An arginine on a helix of the target, an Xre family transcriptional regulator from Burkholderiales, lay where both chains of the starting antibody Fv met, with several more arginines around it. Every structure and every effect on binding described here was calculated, and none was measured.

Target sequence: MTASTALAFEARHLPHEGVAERFGRTVRRLRQARGWSQELLAARAELNRTYMGEIERASAMPSLQTAAKLAQALEVPLAELIQRCEPQLG

Starting Fv: VH: QVQLVQSGAEVKKPGSSVKVSCKASGGTFDLYIISWVRQAPGQGLEYLGYILPGFDITNYNEKFKGRVTITADKSTSTAYMELSSLRSEDTAVYYCAREPFDFSDTDEDRHVWGQGTMVTVSS VL: DVVMTQSPLSLPVTLGQPASISCRSSQSLDDPDYDGSLNWFQQRPGQSPRRLIYKDSNRDSGVPDRFSGSGSGTDFTLKISRVEAEDVGVYYCMQNGGGPYTFGQGTKLEIK

Modelled complex:
């Protein structure tokens, strides 16, 4: 049961793209829609700015606790944030 | 295949409002961004704002702050742009466009423009 | 707001010859807050715009390989290796990395 779930071949997501990449892009898009810098989001989420950049670029994988702090800072439900990280069911 | 179909042309008087609709077909409406761009006759493209329908978050061009309202109805896959306090300078073709929310590289036709809606503001 | 400045604004080209359009941003698009996106759009006469290039250098679906994008930081270029009659129109660069999206002024490409 590797990456062979029904969602692994979903045309919307490239096979090599992982959850960290999708999470980082989602966070970045939400931050941009709010008009915020990485520094502002980091401050609101009580995270280090450099770490915030790493999360957005997917060079660091956040913990569930970190994801919750980001959802709260972005004022979106954590469940909605995580939902965007999953492959789409066809 | 994805299409964006906009409402028809409108002629408006100064001081009134206009509301342009943009209906998306194909794809999952909540997964995309709907942006609005206008083009005055003989002029370049000018960004108005966008909405993230899945989160109901909007981003507006500061130039139009207070006059533009962008909304979406997920049940009908339709976005709306309302521009109030119209002036003659607002005469333009108004376009909606769809973009991927998450910058994904999928082969879906993710960046699609509507056909445009001419809004003419005249006495 | 990030200001996008295109050069030239008018570009007459002989059919079959290459064309090059420059776009400069007032802030680096390599900045972490703007990391992502310089885009190029084509608008043929009487038509809606069409995206050609996204993320600086990626061609959109259905775009001929004679179109290429390059650049980083503040300096970006759209190249057409061999101009064809259907390439007539106005070309816009646009950044969608941060703040409101902003477009260049447009470059009108015409056949001499």
């Amino acid at each position: 049961m590797t990456a062979s779930t029904a969602l692994a071949f979903e045309a919307r997501h490239l096979p090599h793209e992982g959850v960290a990449e999708r999470f980082g892009r989602t966070v970045r898009r939400l931050r941009q829609a709010r008009g915020w810098s990485q520094e502002l989001l980091a401050a609101r989420a009580e995270l280090n700015r450099t770490y915030m950049g790493e999360i957005e670029r997917a060079s660091a994988m956040p913990s569930l606790q970190t994801a919750a702090k980001l959802a709260q800072a972005l004022e979106v439900p954590l469940a909605e944030l995580i939902q965007r990280c999953e492959p789409q069911l066809g | 295949q994805v299409q964006l179909v906009q409402s028809g042309a409108e002629v408006k008087k100064p001081g009134s409002s206009v509301k342009v609709s943009c209906k998306a077909s194909g794809g999952t409406f909540d997964l995309y961004i709907i942006s609005w761009v206008r083009q005055a006759p003989g002029q370049g493209l000018e960004y108005l704002g966008y909405i993230l329908p899945g989160f109901d978050i909007t981003n507006y061009n500061e130039k139009f702050k207070g006059r533009v309202t962008i909304t979406a109805d997920k049940s009908t896959s339709t976005a709306y742009m309302e521009l109030s306090s119209l002036r003659s300078e607002d005469t333009a073709v108004y376009y909606c466009a769809r973009e991927p929310f998450d910058f994904s590289d999928t082969d879906e036709d993710r960046h699609v423009w509507g056909q445009g809606t001419m809004v003419t503001v005249s006495s | 707001d990030v200001v996008m400045t295109q050069s030239p604004l008018s570009l007459p080209v002989t059919l079959g010859q290459p064309a090059s359009i420059s776009c400069r941003s007032s802030q680096s698009l390599d900045d972490p807050d703007y990391d992502g996106s310089l885009n190029w759009f084509q608008q043929r006469p009487g038509q809606s715009p069409r995206r050609l290039i996204y993320k600086d250098s990626n061609r959109d679906s259905g775009v001929p390989d004679r179109f290429s994008g390059s650049g980083s930081g503040t300096d970006f270029t759209l190249k057409i290796s061999r101009v064809e009659a259907e390439d007539v129109g106005v070309y816009y660069c646009m950044q969608n990395g941060g703040g409101p999206y902003t477009f260049g002024q447009g470059t009108k490409l015409e056949i001499k």

Binder residues are marked HC (heavy chain) or LC (light chain), and unmarked residues belong to the target. Numbering runs sequentially along each chain and follows no antibody scheme. The central arginine, R29, touched HC I33, HC F101, HC F103 and LC Y101. Beside it, CDR-H2 covered target L30, A33 and V76, while CDR-L1 faced target R28 and R31. This Fv was the initial reference, the running best with which each design was compared.

The first design combined HC I57->W and HC F103->Y. The isoleucine had rested against target A33 and R34, and the phenylalanine against R29. The pair was predicted to impair binding severely. No reliable complex emerged; the tryptophan may have been too bulky to lie against the helix, but neither edit was tested alone.

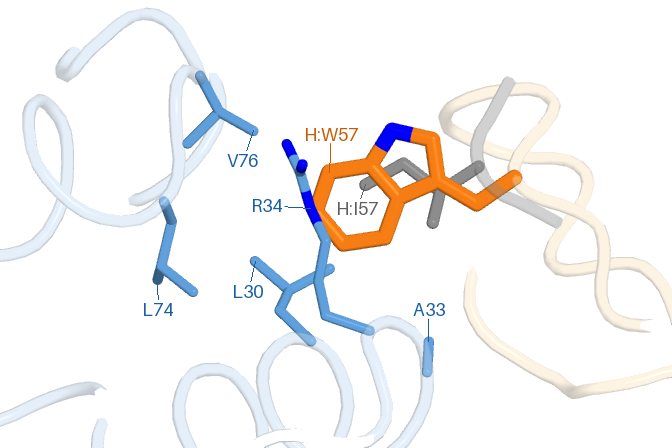
HC I57->W near target A33 and R34, with the old side chain in gray, the new one in orange and target residues in blue. Each close-up shows one of several predicted models, with close polar atoms joined by dashes; the discussion ignores those that don't recur across predictions.

LC D33->A and LC Y101->E replaced an aspartate salt-bridged to target R31 and a tyrosine hydrogen-bonded to R29. The calculation disfavored this design. The alanine made a backbone hydrogen bond to R28, the glutamate only grazed R29, and HC D102 lost its backbone bond to R25. Despite its complementary charge, glutamate apparently could not reproduce the tyrosine's contact, although either edit could have caused the loss.

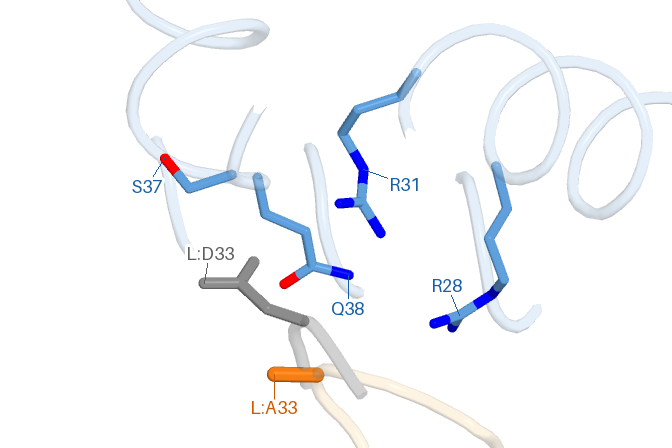
LC D33->A beside target R28, R31 and Q38.

The following design paired HC F101->E with LC D35->Q. The phenylalanine had lain against target T26, R29 and L30, with a backbone hydrogen bond to R29, and the aspartate had touched R28. This design was strongly disfavored by the calculation. It could not be placed reliably on the target; trading a well-packed ring for a charge was a plausible cause, though the edits were not separated.

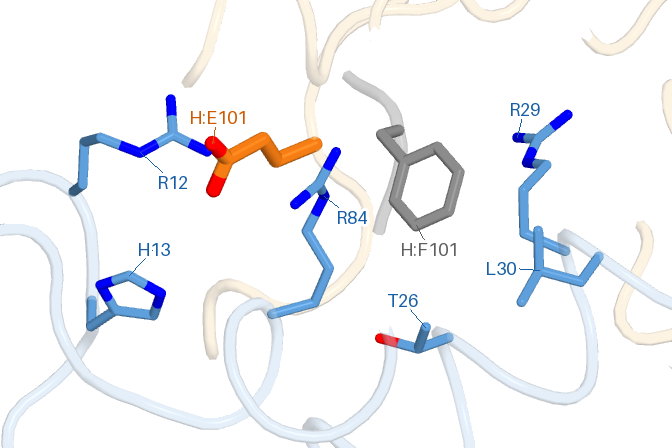
HC F101->E laid onto the reference pose, with target T26, R29, L30 and R84.

LC D33->N, made alone, exchanged the aspartate salt-bridged to target R31 for a neutral amide. Predicted binding was essentially unchanged, and the reference stood. The asparagine formed a backbone hydrogen bond to R31 and a hydrogen bond to R49, suggesting that neutral polar contacts could substitute for this salt bridge.

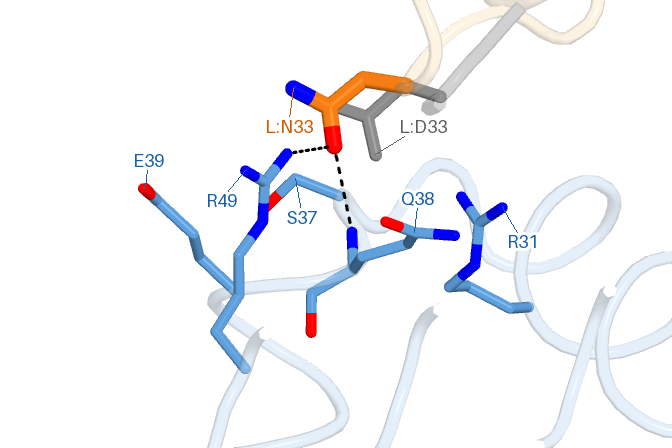
LC D33->N with target R31, Q38 and R49.

Next came HC S104->Y, at a serine with no steady target contact, and LC D35->K, at the aspartate against R28. The calculation rated the design about level with the reference. The pose shifted: the tyrosine brushed E17 and R25, the lysine found no partner, and R29 lost both its backbone bond from HC F101 and its packing with HC F103. Those contacts therefore seemed dispensable.

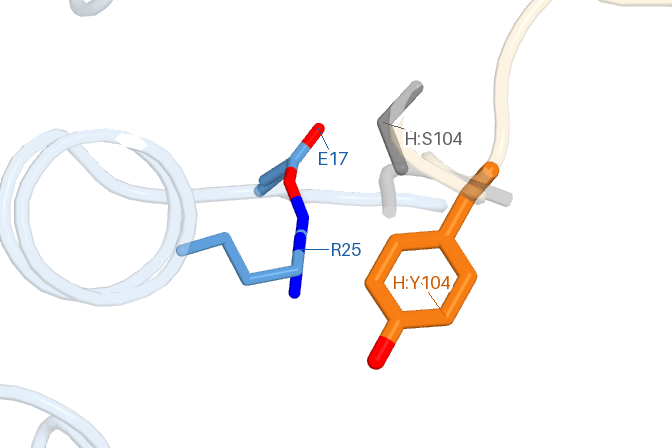
HC S104->Y near target E17 and R25, with the old binder laid onto the new pose.

HC S104->Y was then paired with HC D105->E, whose aspartate had touched target L14. Again, no appreciable change in binding was predicted, and the starting Fv remained the reference. The tyrosine settled against Q88, the glutamate held no steady contact, and the HC F101 backbone bond to R29 and the HC D102 salt bridge to R25 disappeared. Gains and losses may have cancelled.

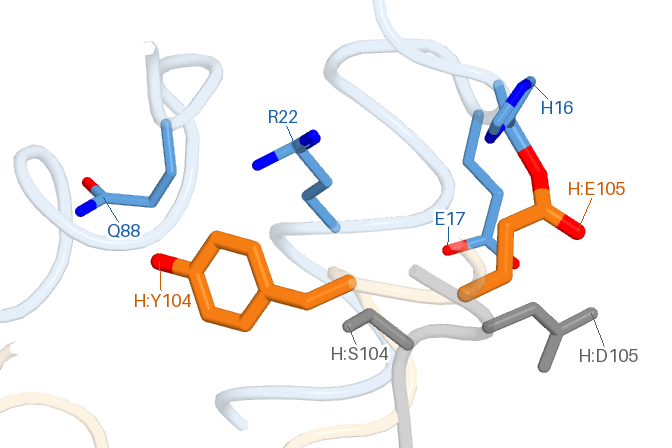
HC S104->Y and HC D105->E near target R22 and Q88, with the old binder laid onto the new pose.

LC D31->N and LC P32->D altered neighbors in CDR-L1, where the aspartate had made no steady contact and the proline had only skimmed target R28 and Q38. The pair was predicted to improve binding, and both edits entered the reference. LC N31 stayed out of contact, whereas LC D32 packed among R28, Q38 and R57, forming salt bridges with both arginines, a hydrogen bond to Q38 and a backbone bond to R28. Elsewhere, HC D102 gained a salt bridge to R22, LC K55 approached the like-charged R25, and backbone bonds from HC F101 and LC G97 were lost. A carboxylate shared between two arginines was the likeliest source of the gain.

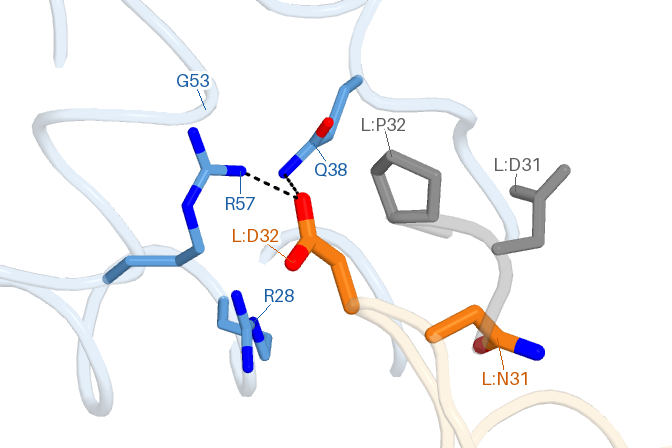
LC P32->D and LC D31->N with target R28, Q38 and R57.

On this background, HC I33->W replaced an isoleucine against R29, and LC D33->L an aspartate that had a salt bridge to R31 and a backbone bond to Q32. A large impairment of binding was predicted. The model gave no dependable pose, so crowding by the tryptophan and the loss of a polar side chain both remained possible causes.

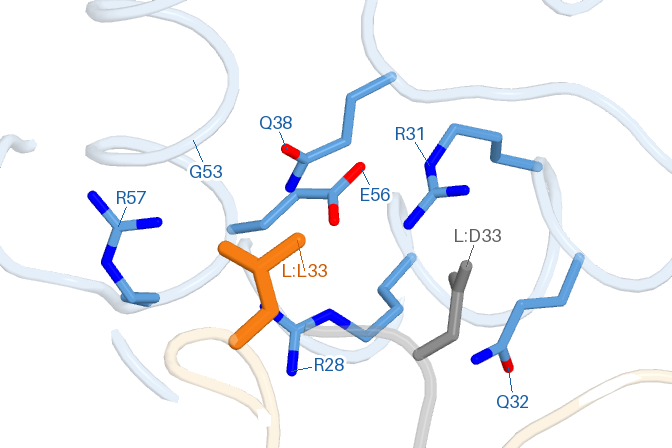
LC D33->L laid onto the reference pose, with target R28, R31 and Q32.

LC D32->Q changed only the aspartate held by R28, Q38 and R57. It was disfavored by the calculation. The glutamine made no steady contact, LC D33 lost its bonds to R31 and Q32, and HC D102 parted from R22. A longer, uncharged side chain apparently could not anchor the loop between the arginines.

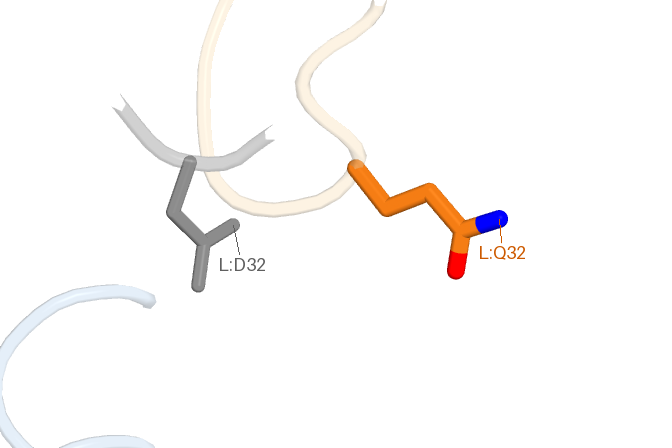
LC D32->Q, with the old binder laid onto the new pose.

LC D32->S put a small hydroxyl side chain in place of the same doubly salt-bridged aspartate. This too was predicted to impair binding. Serine kept no steady hold on the target, and together with glutamine it suggested that polarity without negative charge was insufficient here.

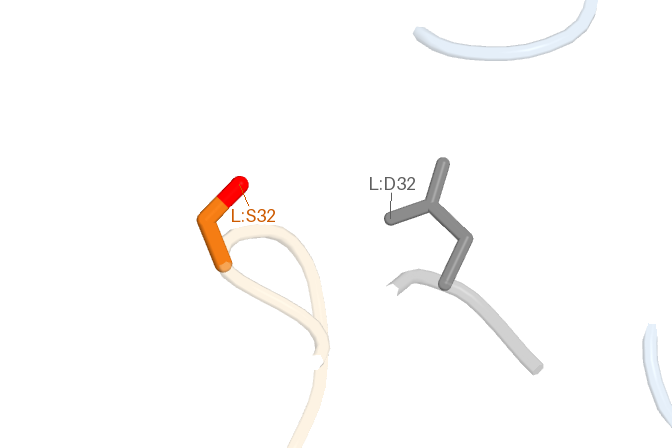
LC D32->S, with the old binder laid onto the new pose.

HC F101->Y added a hydroxyl to the ring that lay among target T26, R29, L30 and R84. The calculation disfavored the edit. The tyrosine packed against R25 and R29 instead, with a backbone bond to R25. Its CDR-H3 neighbors gained contacts, but HC L52 and HC I57 left A33, and HC D102 lost R22. The hydroxyl probably fitted poorly in the original niche and displaced the loop.

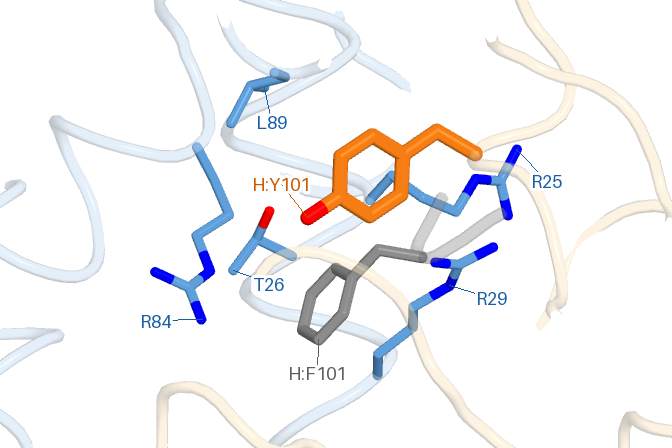
HC F101->Y among target R25, T26, R29 and R84, with the old binder laid onto the new pose.

HC I33->D placed an acid where isoleucine had leaned on R29. Binding was predicted to suffer. The aspartate formed no salt bridge or other steady contact, and although a few contacts appeared elsewhere, HC I57 lost A33 and HC F101 lost T26. This position seemed to need the particular nonpolar shape of isoleucine against the arginine, which a nearby charge did not replace.

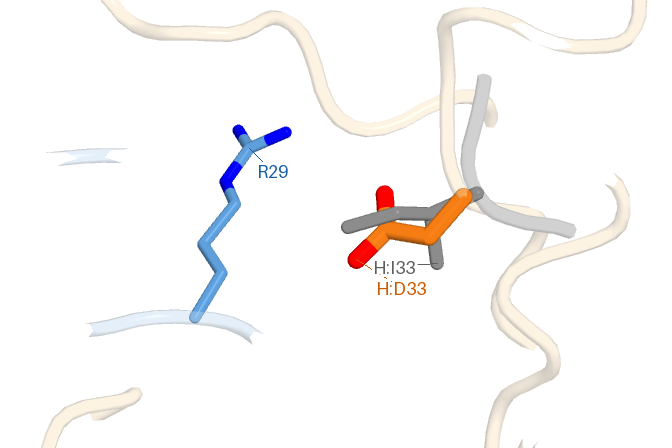
HC I33->D beside target R29.

HC L52->T shortened a side chain that had rested on target A33. The calculation was largely indifferent, and the leucine was retained. Threonine made no steady contact, HC F101 regained its backbone bond to R29, and HC D102 lost its salt bridge to R22. Neither the leucine contact nor that bridge appeared essential.

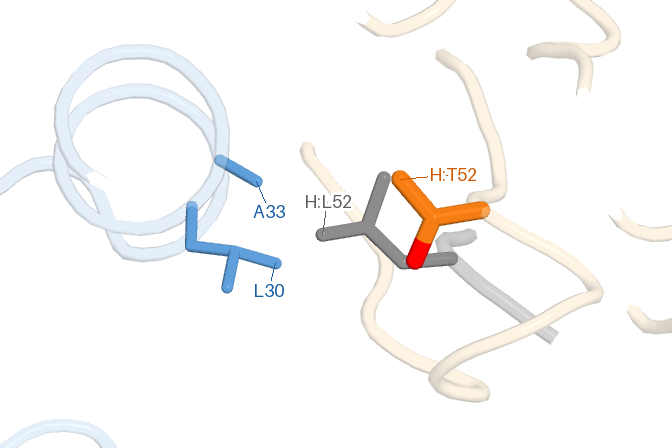
HC L52->T near target L30 and A33.

HC I33->M, at the isoleucine against R29, was combined with HC E108->D, at a residue without steady target contact. The design was predicted to impair binding. Methionine still lay against R29 and the aspartate remained out of contact, while HC D102 separated from R22 and LC K55 from R25. These contacts did not clearly explain the result.

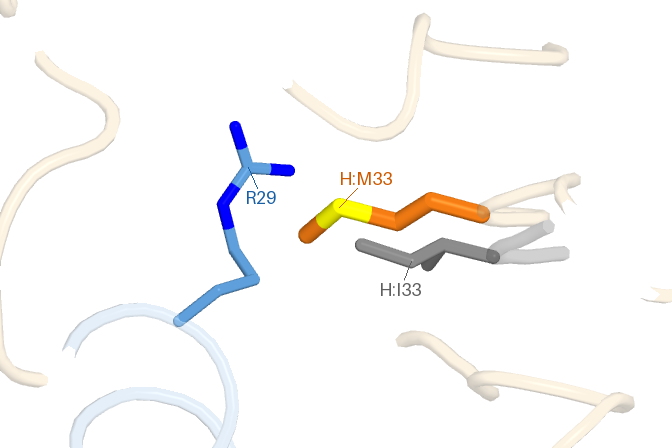
HC I33->M beside target R29.

HC I57->D and LC G97->K introduced charges where isoleucine had covered A33 and R34 and glycine had just reached Q32. The calculation strongly disfavored the pair. No trustworthy pose was obtained; the acid may have disrupted nonpolar packing, or the lysine may have been unwelcome near so many arginines.

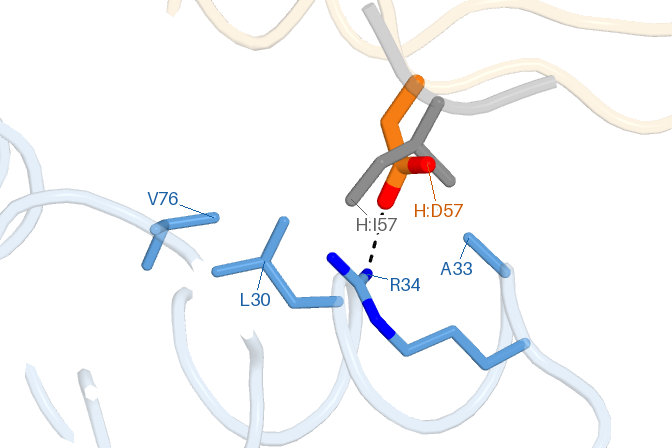
HC I57->D with target L30, A33, R34 and V76.

HC F55->S removed a ring spanning target L30, V76, E80 and R84, while HC S104->A changed a serine in faint contact with R22. Together they were predicted to impair binding. The new serine only grazed L30, V76 and E80, and the alanine had no steady partner. HC L31 and HC L52 gained contacts, and HC D102 lost R22. Loss of the aromatic packing was the likelier cause, though it was not isolated.

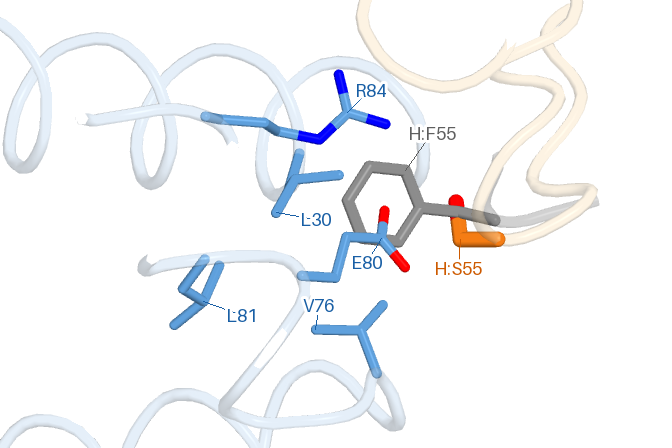
HC F55->S against target L30, V76, E80 and R84.

HC F103->P replaced a CDR-H3 ring that had lain against R29. The edit was favored by the calculation and joined the reference. Proline made no steady target contact, and LC K55 no longer sat close to R25. No new contact explained the gain; proline may have restrained the loop in a suitable shape, and less charge repulsion may have helped.

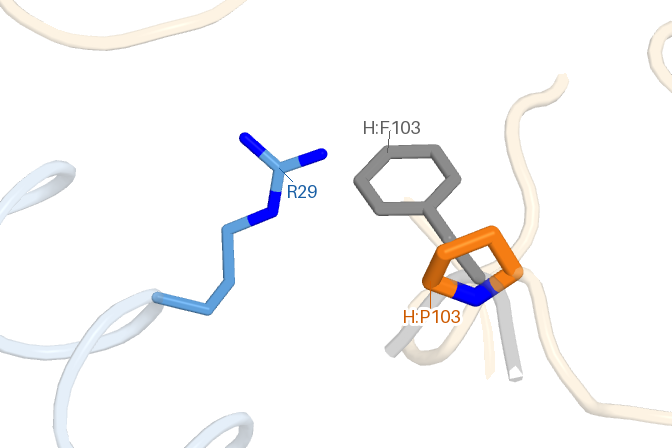
HC F103->P beside target R29.

This design, carrying LC D31->N, LC P32->D and HC F103->P, was the best overall. Its interface was modelled with confidence, and it was predicted to bind far better than the starting Fv.

Final Fv: VH: QVQLVQSGAEVKKPGSSVKVSCKASGGTFDLYIISWVRQAPGQGLEYLGYILPGFDITNYNEKFKGRVTITADKSTSTAYMELSSLRSEDTAVYYCAREPFDPSDTDEDRHVWGQGTMVTVSS VL: DVVMTQSPLSLPVTLGQPASISCRSSQSLDNDDYDGSLNWFQQRPGQSPRRLIYKDSNRDSGVPDRFSGSGSGTDFTLKISRVEAEDVGVYYCMQNGGGPYTFGQGTKLEIK

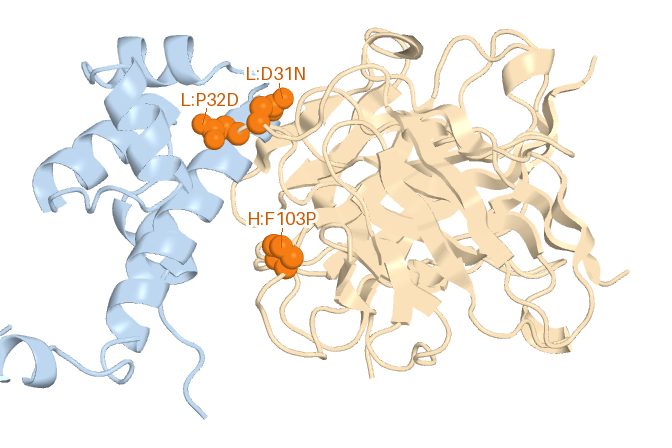
The final complex, with the target in pale blue, the binder in pale orange and the side chains that differ from the start as orange spheres.

Overall, the predictions favored well-placed acids around a nonpolar centre. The clearest preference was for aspartate at LC 32, between target R28 and R57, where neither glutamine nor serine sufficed. Further salt bridges in the final model joined HC E99 to R29, HC D102 to R25 and LC D33 to R31, although asparagine had been tolerated at LC 33 in the starting Fv. At the centre, the calculation preferred phenylalanine at HC 101, against T26, R29, L30 and R84, and isoleucine at HC 33, against R29. Paired edits suggested, less firmly, keeping HC F55 over L30 and V76 and HC I57 over A33 and R34. HC 103, by contrast, was better served by proline than by a contacting ring. The predictions argued against enlarging the central packing residues or making them acidic: even on this arginine-rich surface, an added carboxylate was favored only where it reached its partners without displacing close nonpolar packing.